# A nanobody against a Corynebacterium phosphoribosyltransferase domain-containing protein

The target is a phosphoribosyltransferase domain-containing protein from Corynebacterium.

Target sequence, possibly a single domain: MHDPRVAPVAVIPAPTRRASARQREGDVVARMAHEAVAVWPNARVFSVSWLDDRAPDSVGLNKHQRRLNVARHLRIDPVTVLAVRQYVRPEGSVVIIDDVCTTGATVGQLSLALRGQGVHVAAVLTLAGV

Starting nanobody, numbered sequentially along the chain: QVQLQESGGGLVQAGGSLRLSCAASGSTDSLNSIGWYRQAPGKLRELVAAILSDGPAVYADSVKGRFTISRDNAKNTVYLQMNSLKAEDTAVYYCNASRYVGARYYSYWGQGTQVTVSS

Folding the sequences together gives this model.
């Protein structure tokens, strides 16, 4: 039971491609999100999305083409998005956590997809300082 | 691989109640969610209710307060108790389960069960 005066925070890890997860011993972004919420009052991780891996290799793609490629292959789990909406209603916030090694294309497309589902992203946090 | 078998659909009078069941079999360990979608003729399939593996049940606004989802883990079965049924609830109801394994998403669907609410 959370105190209604402490606004809840939904922490959404940006999705990792399956090939990258295998190379990096699993989904590093998801694991870091879980570590972050352990010290964050009233925060919870929701894995709402994935990238399907039927996309062609991205060899030779420019930044614009990479953005379109992400948009084509980003998938949203409606069950988990509804859980996010119910968790943060009415005063909570949604934050995306991403790895610096990924391009901004994934976060941008995820933010757009969430907005289309009625979820406003308040901030994006990266795991490495800039 | 997961197989989902729905039951409990039928014809019911408006204001009445109905209980749907979804029995899951196969590799059911580590499902991330299980729940119900519905599709009325000429409409897109919509989420009705689901249970996440670590606790919360979620409900579409249109059914909140009238429908209750519950799970019997020993039987690998999820129930949808539908009370105060309205004509607008008429649809084919599909059981759905999902699983994340690392970065992979798997989704499984039942065959559907018809619910018809008469006025």
């Amino acid at each position: 039971m959370h105190d209604p005066r402490v606004a809840p925070v939904a922490v959404i890890p940006a999705p990792t491609r399956r090939a990258s997860a295998r190379q990096r011993e699993g989904d590093v972004v998801a694991r870091m999100a879980h570590e972050a919420v352990a010290v964050w009052p009233n925060a919870r991780v929701f894995s709402v999305s994935w990238l399907d891996d039927r996309a062609p290799d991205s060899v030779g793609l420019n930044k614009h083409q990479r953005r379109l490629n992400v948009a084509r292959h980003l998938r949203i789990d409606p069950v988990t998005v509804l859980a996010v909406r119910q968790y943060v209603r009415p005063e909570g916030s949604v934050v995306i956590i991403d790895d610096v090694c990924t391009t901004g294309a994934t976060v941008g497309q995820l933010s757009l997809a969430l907005r289309g589902q009625g979820v406003h992203v308040a901030a994006v946090l990266t795991l490495a300082g800039v | 691989q997961v197989q989902l078998q729905e039951s409990g659909g039928g014809l019911v009078q408006a204001g009445g109640s109905l209980r749907l069941s979804c029995a899951a079999s196969g590799s059911t360990d580590s499902l991330n969610s299980i729940g119900w979608y519905r599709q009325a003729p000429g409409k897109l399939r919509e989420l009705v209710a689901a249970i996440l593996s670590d606790g919360p049940a979620v409900y579409a606004d249109s059914v909140k307060g009238r429908f209750t989802i519950s799970r019997d883990n020993a039987k690998n079965t999820v129930y949808l108790q539908m009370n105060s049924l309205k004509a607008e609830d008429t649809a084919v109801y599909y059981c759905n389960a999902s699983r994340y394994v690392g970065a992979r998403y798997y989704s499984y669907w039942g065959q559907g069960t018809q619910v018809t609410v008469s006025s």

Every structure and outcome here reflects a computed prediction of the interface, and none comes from an experiment.

## The CDR2 and CDR3 loops

The first candidate, L52Q/D54L/R104K, has a weaker modelled interaction than the starting design, which serves as the baseline. In the baseline's CDR2, Leu52 rests against target Val79 and Asp54 forms a salt bridge with target Arg44. In CDR3, Arg104 lies against the similarly charged target Arg18. The candidate has no reliable pose. Making a hydrophobic contact polar and removing a charge pair are both plausible costs, but their effects cannot be separated.

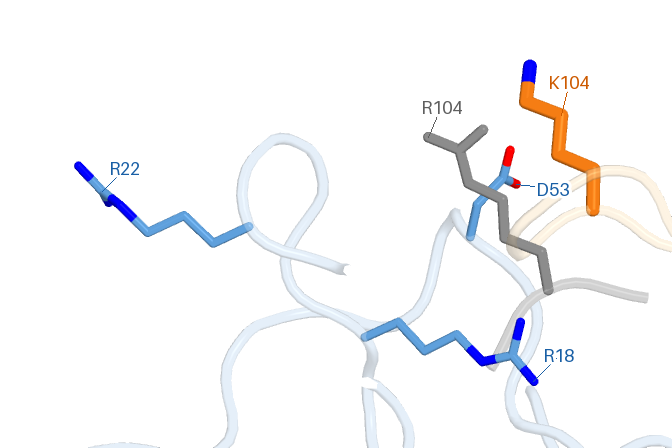
The R104K site is shown with target Arg18, Arg22 and Asp53, with the old side chain in gray, the new one in orange and target residues in blue. Each close-up shows one of several predicted models, with close polar atoms joined by dashes; the text follows the consensus of the predictions, so the two can differ.

Y100V/R104P/Y105F, confined to CDR3, also weakens the modelled interaction. Val100 keeps the contact that Tyr100 makes with target Trp50 and reaches target Asp77, while binder Asn32 gains a hydrogen bond to target Thr80. However, Pro104 gives up target Arg18, and Phe105 loses the hold that Tyr105 has on target Trp50 and Asp77. Proline restricts the backbone and may reshape the loop, though it is not tested alone.

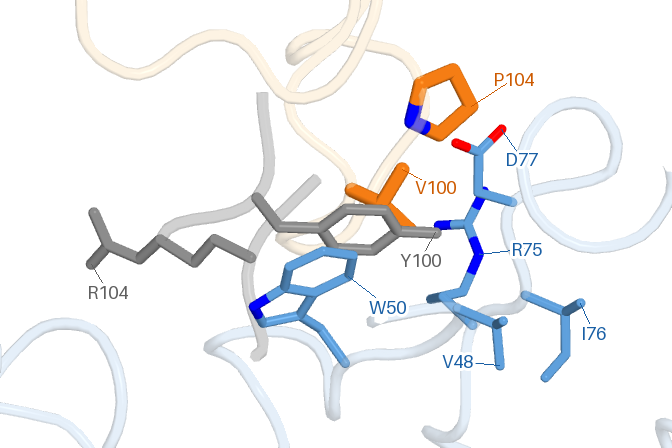
Y100V and R104P are shown near target Trp50, Ile76 and Asp77, with the old binder laid onto the new pose.

With D54Q/A57L/Y100Q, the modelled interaction becomes much weaker. Gln54 lacks the charge that pairs with target Arg44, Leu57 adds bulk where CDR2's Ala57 only grazes target Gln86, and Gln100 replaces the ring beside target Trp50 with a polar amide. No dependable pose emerges to show which change matters most.

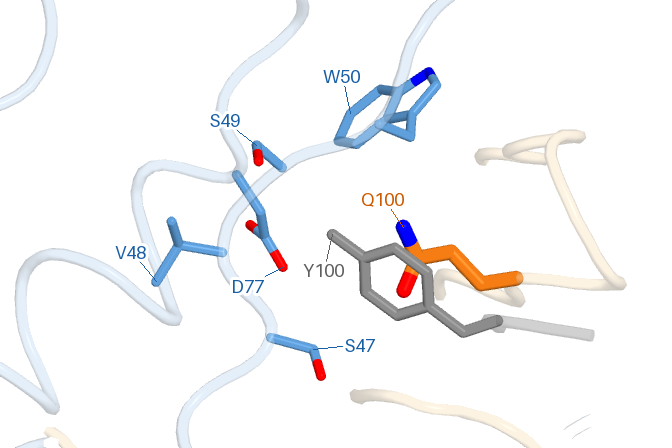
The Y100Q site is shown with target Ser47, Trp50 and Asp77.

L52F, a single mutation in CDR2, makes the modelled interaction weaker. Phe52 still meets target Val79 and extends to Ala83, and binder Ala103 picks up target Arg18, but binder Ala50 loses its contact with Val79. The larger ring may disturb the close fit of its neighbour against the target helix, so a longer reach need not mean a better fit.

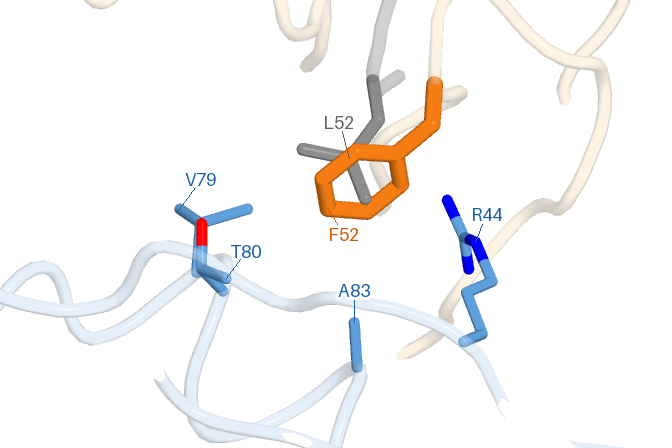
L52F is shown with target Arg44, Val79, Thr80 and Ala83.

Y100L leaves the modelled interaction essentially unchanged, and the baseline keeps its tyrosine. Leucine lies against target Trp50 as tyrosine does. This suggests that a sizeable nonpolar surface is enough at this CDR3 position in the starting design, without a ring or a hydroxyl.

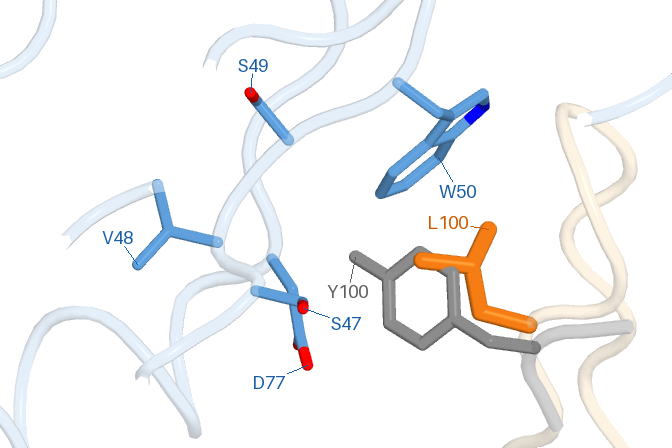
Y100L is shown with target Ser47, Val48, Ser49, Trp50 and Asp77.

## Around the target helix from Pro78 to Tyr87

The modelled interaction is much weaker for S33D/D54P/R104K. In the baseline, Ser33 of CDR1 only brushes target Val79. Aspartate brings a charge toward that hydrophobic side chain, proline removes the salt bridge to target Arg44, and lysine keeps a positive charge at the position facing target Arg18. The candidate cannot be placed with confidence, so the first two mutations are suspects on chemical grounds only.

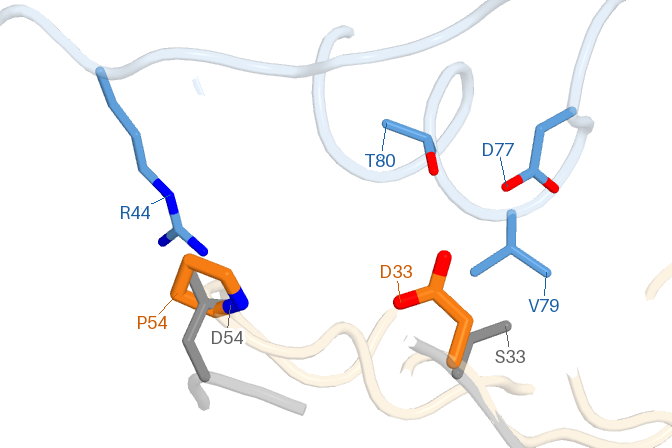
D54P and S33D are shown near target Arg44, Asp77 and Val79, with the candidate laid onto the earlier design's pose.

S33M alone weakens the modelled interaction sharply. A small polar residue at the edge of target Val79 becomes a long, flexible one, and the complex no longer has a well-defined pose. Methionine would seem a reasonable partner for valine, and the contacts do not explain the result.

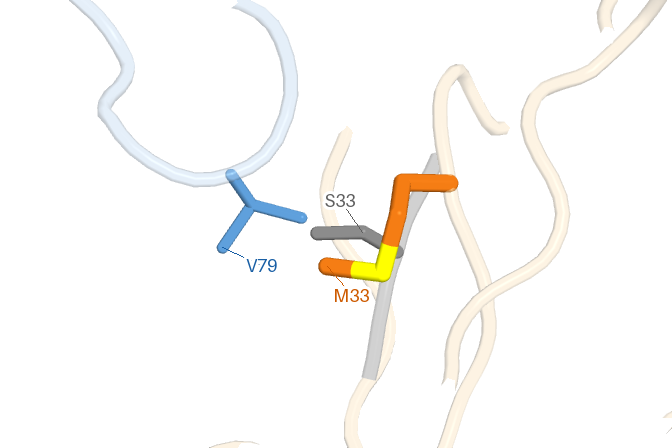
S33M is shown beside target Val79.

V58I, in CDR2, likewise gives a much weaker modelled interaction. Val58 sits against Leu82, Ala83 and Gln86 of the target helix, whereas the isoleucine candidate has no trustworthy placement. Both side chains branch right next to the backbone, which limits their orientations, so isoleucine may have nowhere comfortable to put its extra carbon.

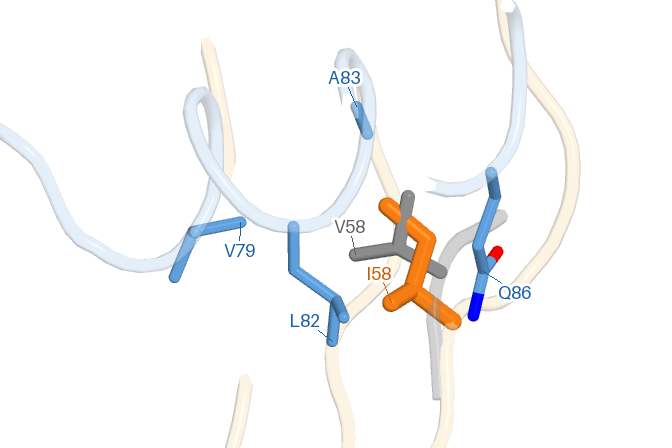
V58I is shown with target Val79, Leu82, Ala83 and Gln86.

A57W/V58H/Y105K greatly weakens the modelled interaction. Trp57 puts a bulky ring where alanine skims target Gln86, and His58 brings a polar ring to the largely hydrophobic patch that valine covers. Lys105 removes the aromatic surface that meets target Trp50 and Asp77. Any of these could contribute, and there is no reliable pose to distinguish them.

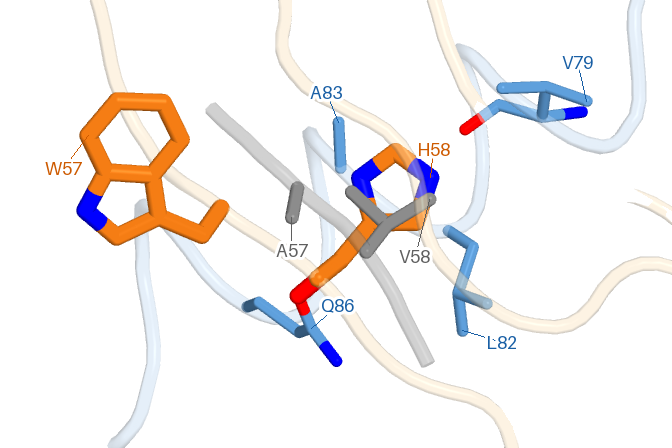
V58H and A57W are shown with target Val79, Leu82, Ala83 and Gln86.

With S33Y, the modelled interaction stays about level, and the mutation is not kept. Tyr33 hydrogen-bonds to target Asp77 and lies against both Asp77 and Val79, while binder Ala50 loses its contact with Val79. The gain and the loss may cancel. Since tyrosine is tolerated here, size alone cannot account for the result with methionine.

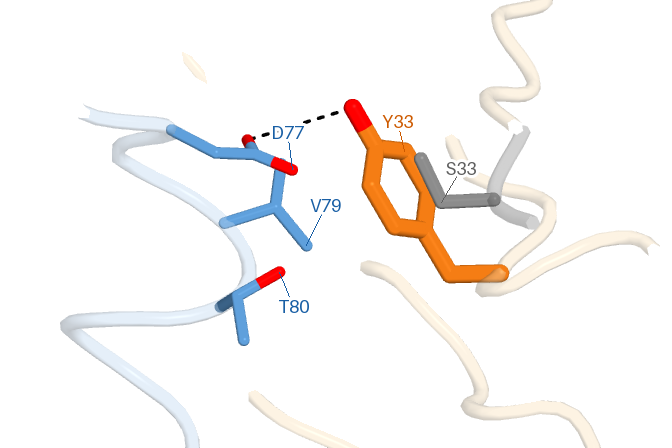
S33Y is shown with target Asp77, Val79 and Thr80.

P56M/V58L/Y105F strengthens the modelled interaction and becomes the baseline. In CDR2, Pro56 makes only glancing contact with target Arg44, whereas Met56 lies along Ala83, Gln86 and Tyr87 of the target helix. Leu58 retains valine's contacts with target Leu82, Ala83 and Gln86 and adds Val79. In CDR3, Phe105 meets target Trp50 and Asp77 just as tyrosine does.

Broader hydrophobic coverage of the helix is a likely explanation, although no single mutation can take the credit. Leucine branches one carbon farther from the backbone than isoleucine, which may let it fit where its isomer does not. Phe105 also stays engaged here, suggesting that its detachment in Y100V/R104P/Y105F depends on the accompanying mutations.

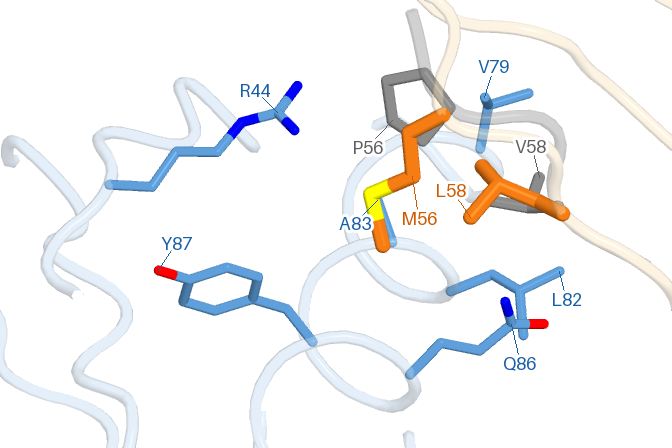
V58L and P56M are shown with target Val79, Leu82, Ala83, Gln86 and Tyr87.

## The target surface at Ser47 and Arg44

On this baseline, Y100E makes the modelled interaction much weaker. Tyr100 now rests against target Ser47, which Glu100 hardly reaches. Binder Arg104 also loses contact with target Arg18, and a salt bridge gained between framework Asp61 and target Arg89 does not rescue the candidate. Together with the earlier tolerance of leucine, this suggests that position 100 prefers a largely nonpolar side chain to a carboxylate, which is costly to shield from water.

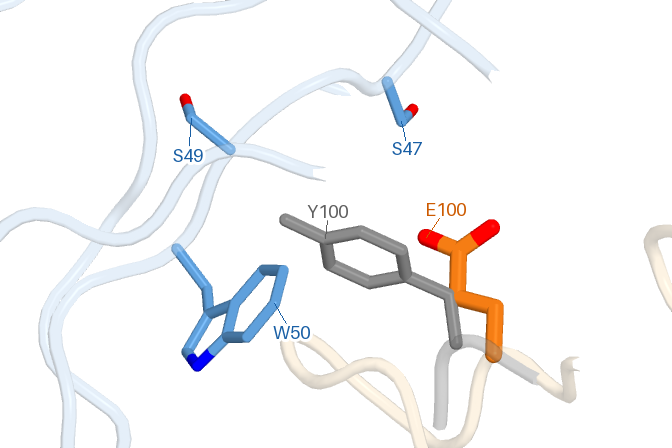
Y100E is shown with target Ser47, Ser49 and Trp50.

A large weakening of the modelled interaction also follows D54Y. The mutation removes the CDR2 carboxylate that pairs with target Arg44, and the pose becomes uncertain. Here position 54 changes alone, and the result agrees with the combinations that carry leucine, glutamine or proline there. Loss of the salt bridge is the simplest shared explanation, though tyrosine's bulk may add to the cost.

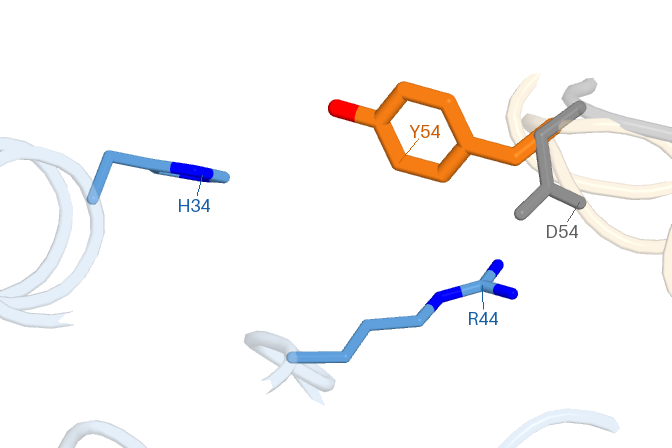
D54Y is shown near target His34 and Arg44, with the candidate laid onto the earlier design's pose.

## CDR3 near target Arg18, Trp50 and Asp77

A103G yields a stronger modelled interaction and is carried forward. Ala103 touches target Thr16, whereas Gly103 lies lightly beside target Ser49 and Trp50. Binder Arg104 trades its packing against target Arg18 for Trp50, and binder Tyr100 gains a hydrogen bond to target Ser47. Farther away, binder Asp61 pairs with target Arg89, and binder Met56 loses contact with target Ala83.

Glycine offers almost no surface itself, so the benefit is probably indirect. Its backbone freedom may let CDR3 settle toward target Trp50, whose aromatic ring is a more natural partner for arginine than another positive charge is.

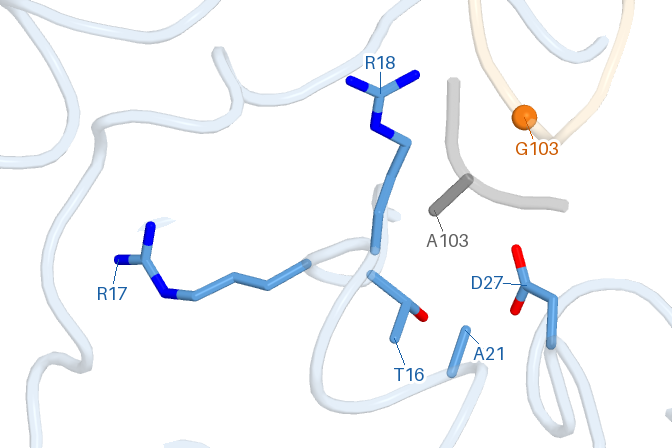
A103G is shown with target Thr16, Arg17, Arg18, Ala21 and Asp27.

With S107Y, the modelled interaction gets stronger again, and the mutation joins the baseline. Ser107 of CDR3 has no consistent contact with the target, while Tyr107 lies against target Asp77 and hydrogen-bonds to it. The salt bridge between binder Asp61 and target Arg89 is lost. Tyrosine appears to span a gap that serine cannot, supplying both a packing surface and a hydrogen-bond donor suited to an acidic residue.

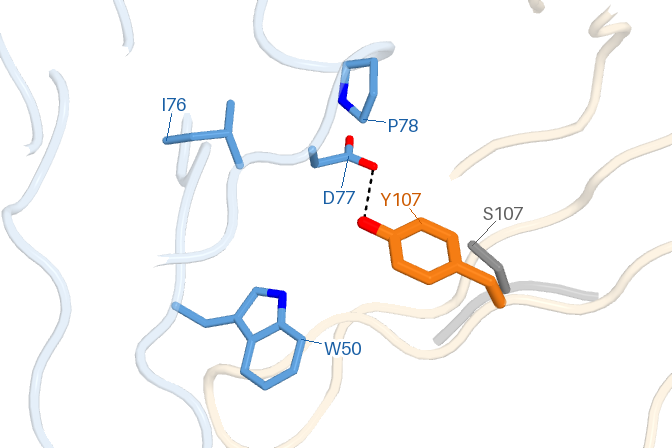
S107Y is shown with target Trp50, Ile76, Asp77 and Pro78.

## The interface as a whole

The best design overall carries P56M/V58L/A103G/Y105F/S107Y. Its modelled interaction is much stronger than that of the starting nanobody, and its interface is predicted with confidence.

Final sequence: QVQLQESGGGLVQAGGSLRLSCAASGSTDSLNSIGWYRQAPGKLRELVAAILSDGMALYADSVKGRFTISRDNAKNTVYLQMNSLKAEDTAVYYCNASRYVGGRFYYYWGQGTQVTVSS

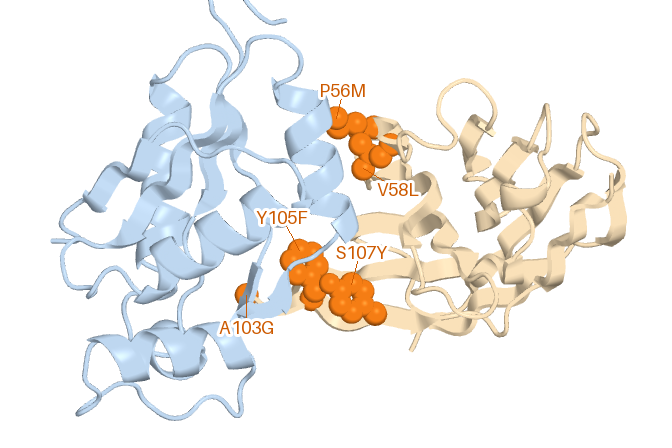
The final complex is shown with the target in pale blue, the binder in pale orange and the side chains that differ from the start as orange spheres.

The predictions favor a binder that covers the target helix with well-fitted hydrophobic side chains. Binder Leu47, Ala50, Met56 and Leu58 together cover target Pro78, Val79, Leu82, Ala83 and Gln86, while binder Ala57 and Tyr59 make backbone hydrogen bonds to Gln86. Beside this patch, the predictions favor aspartate at binder position 54, facing target Arg44. The salt bridge from binder Asp61 seems less decisive, since it comes and goes with target Arg89 and ends up on target Arg85.

In CDR3, the favored arrangement has a sizeable, mostly nonpolar residue at 100, glycine at 103, an aromatic ring at 105 against target Ser47, Val48, Trp50 and Asp77, and tyrosine at 107 reaching Asp77. Binder Arg104 then meets target Trp50 and forms a salt bridge with target Asp53, although it remains near the like charge of target Arg18.

The binder changes to avoid, according to the predictions, are loss of the acid at 54, glutamate at 100, phenylalanine at 52, isoleucine at 58 and methionine at 33. Those last three suggest that added hydrophobic bulk is not enough along this helix, and that the shape of each side chain has to suit its position.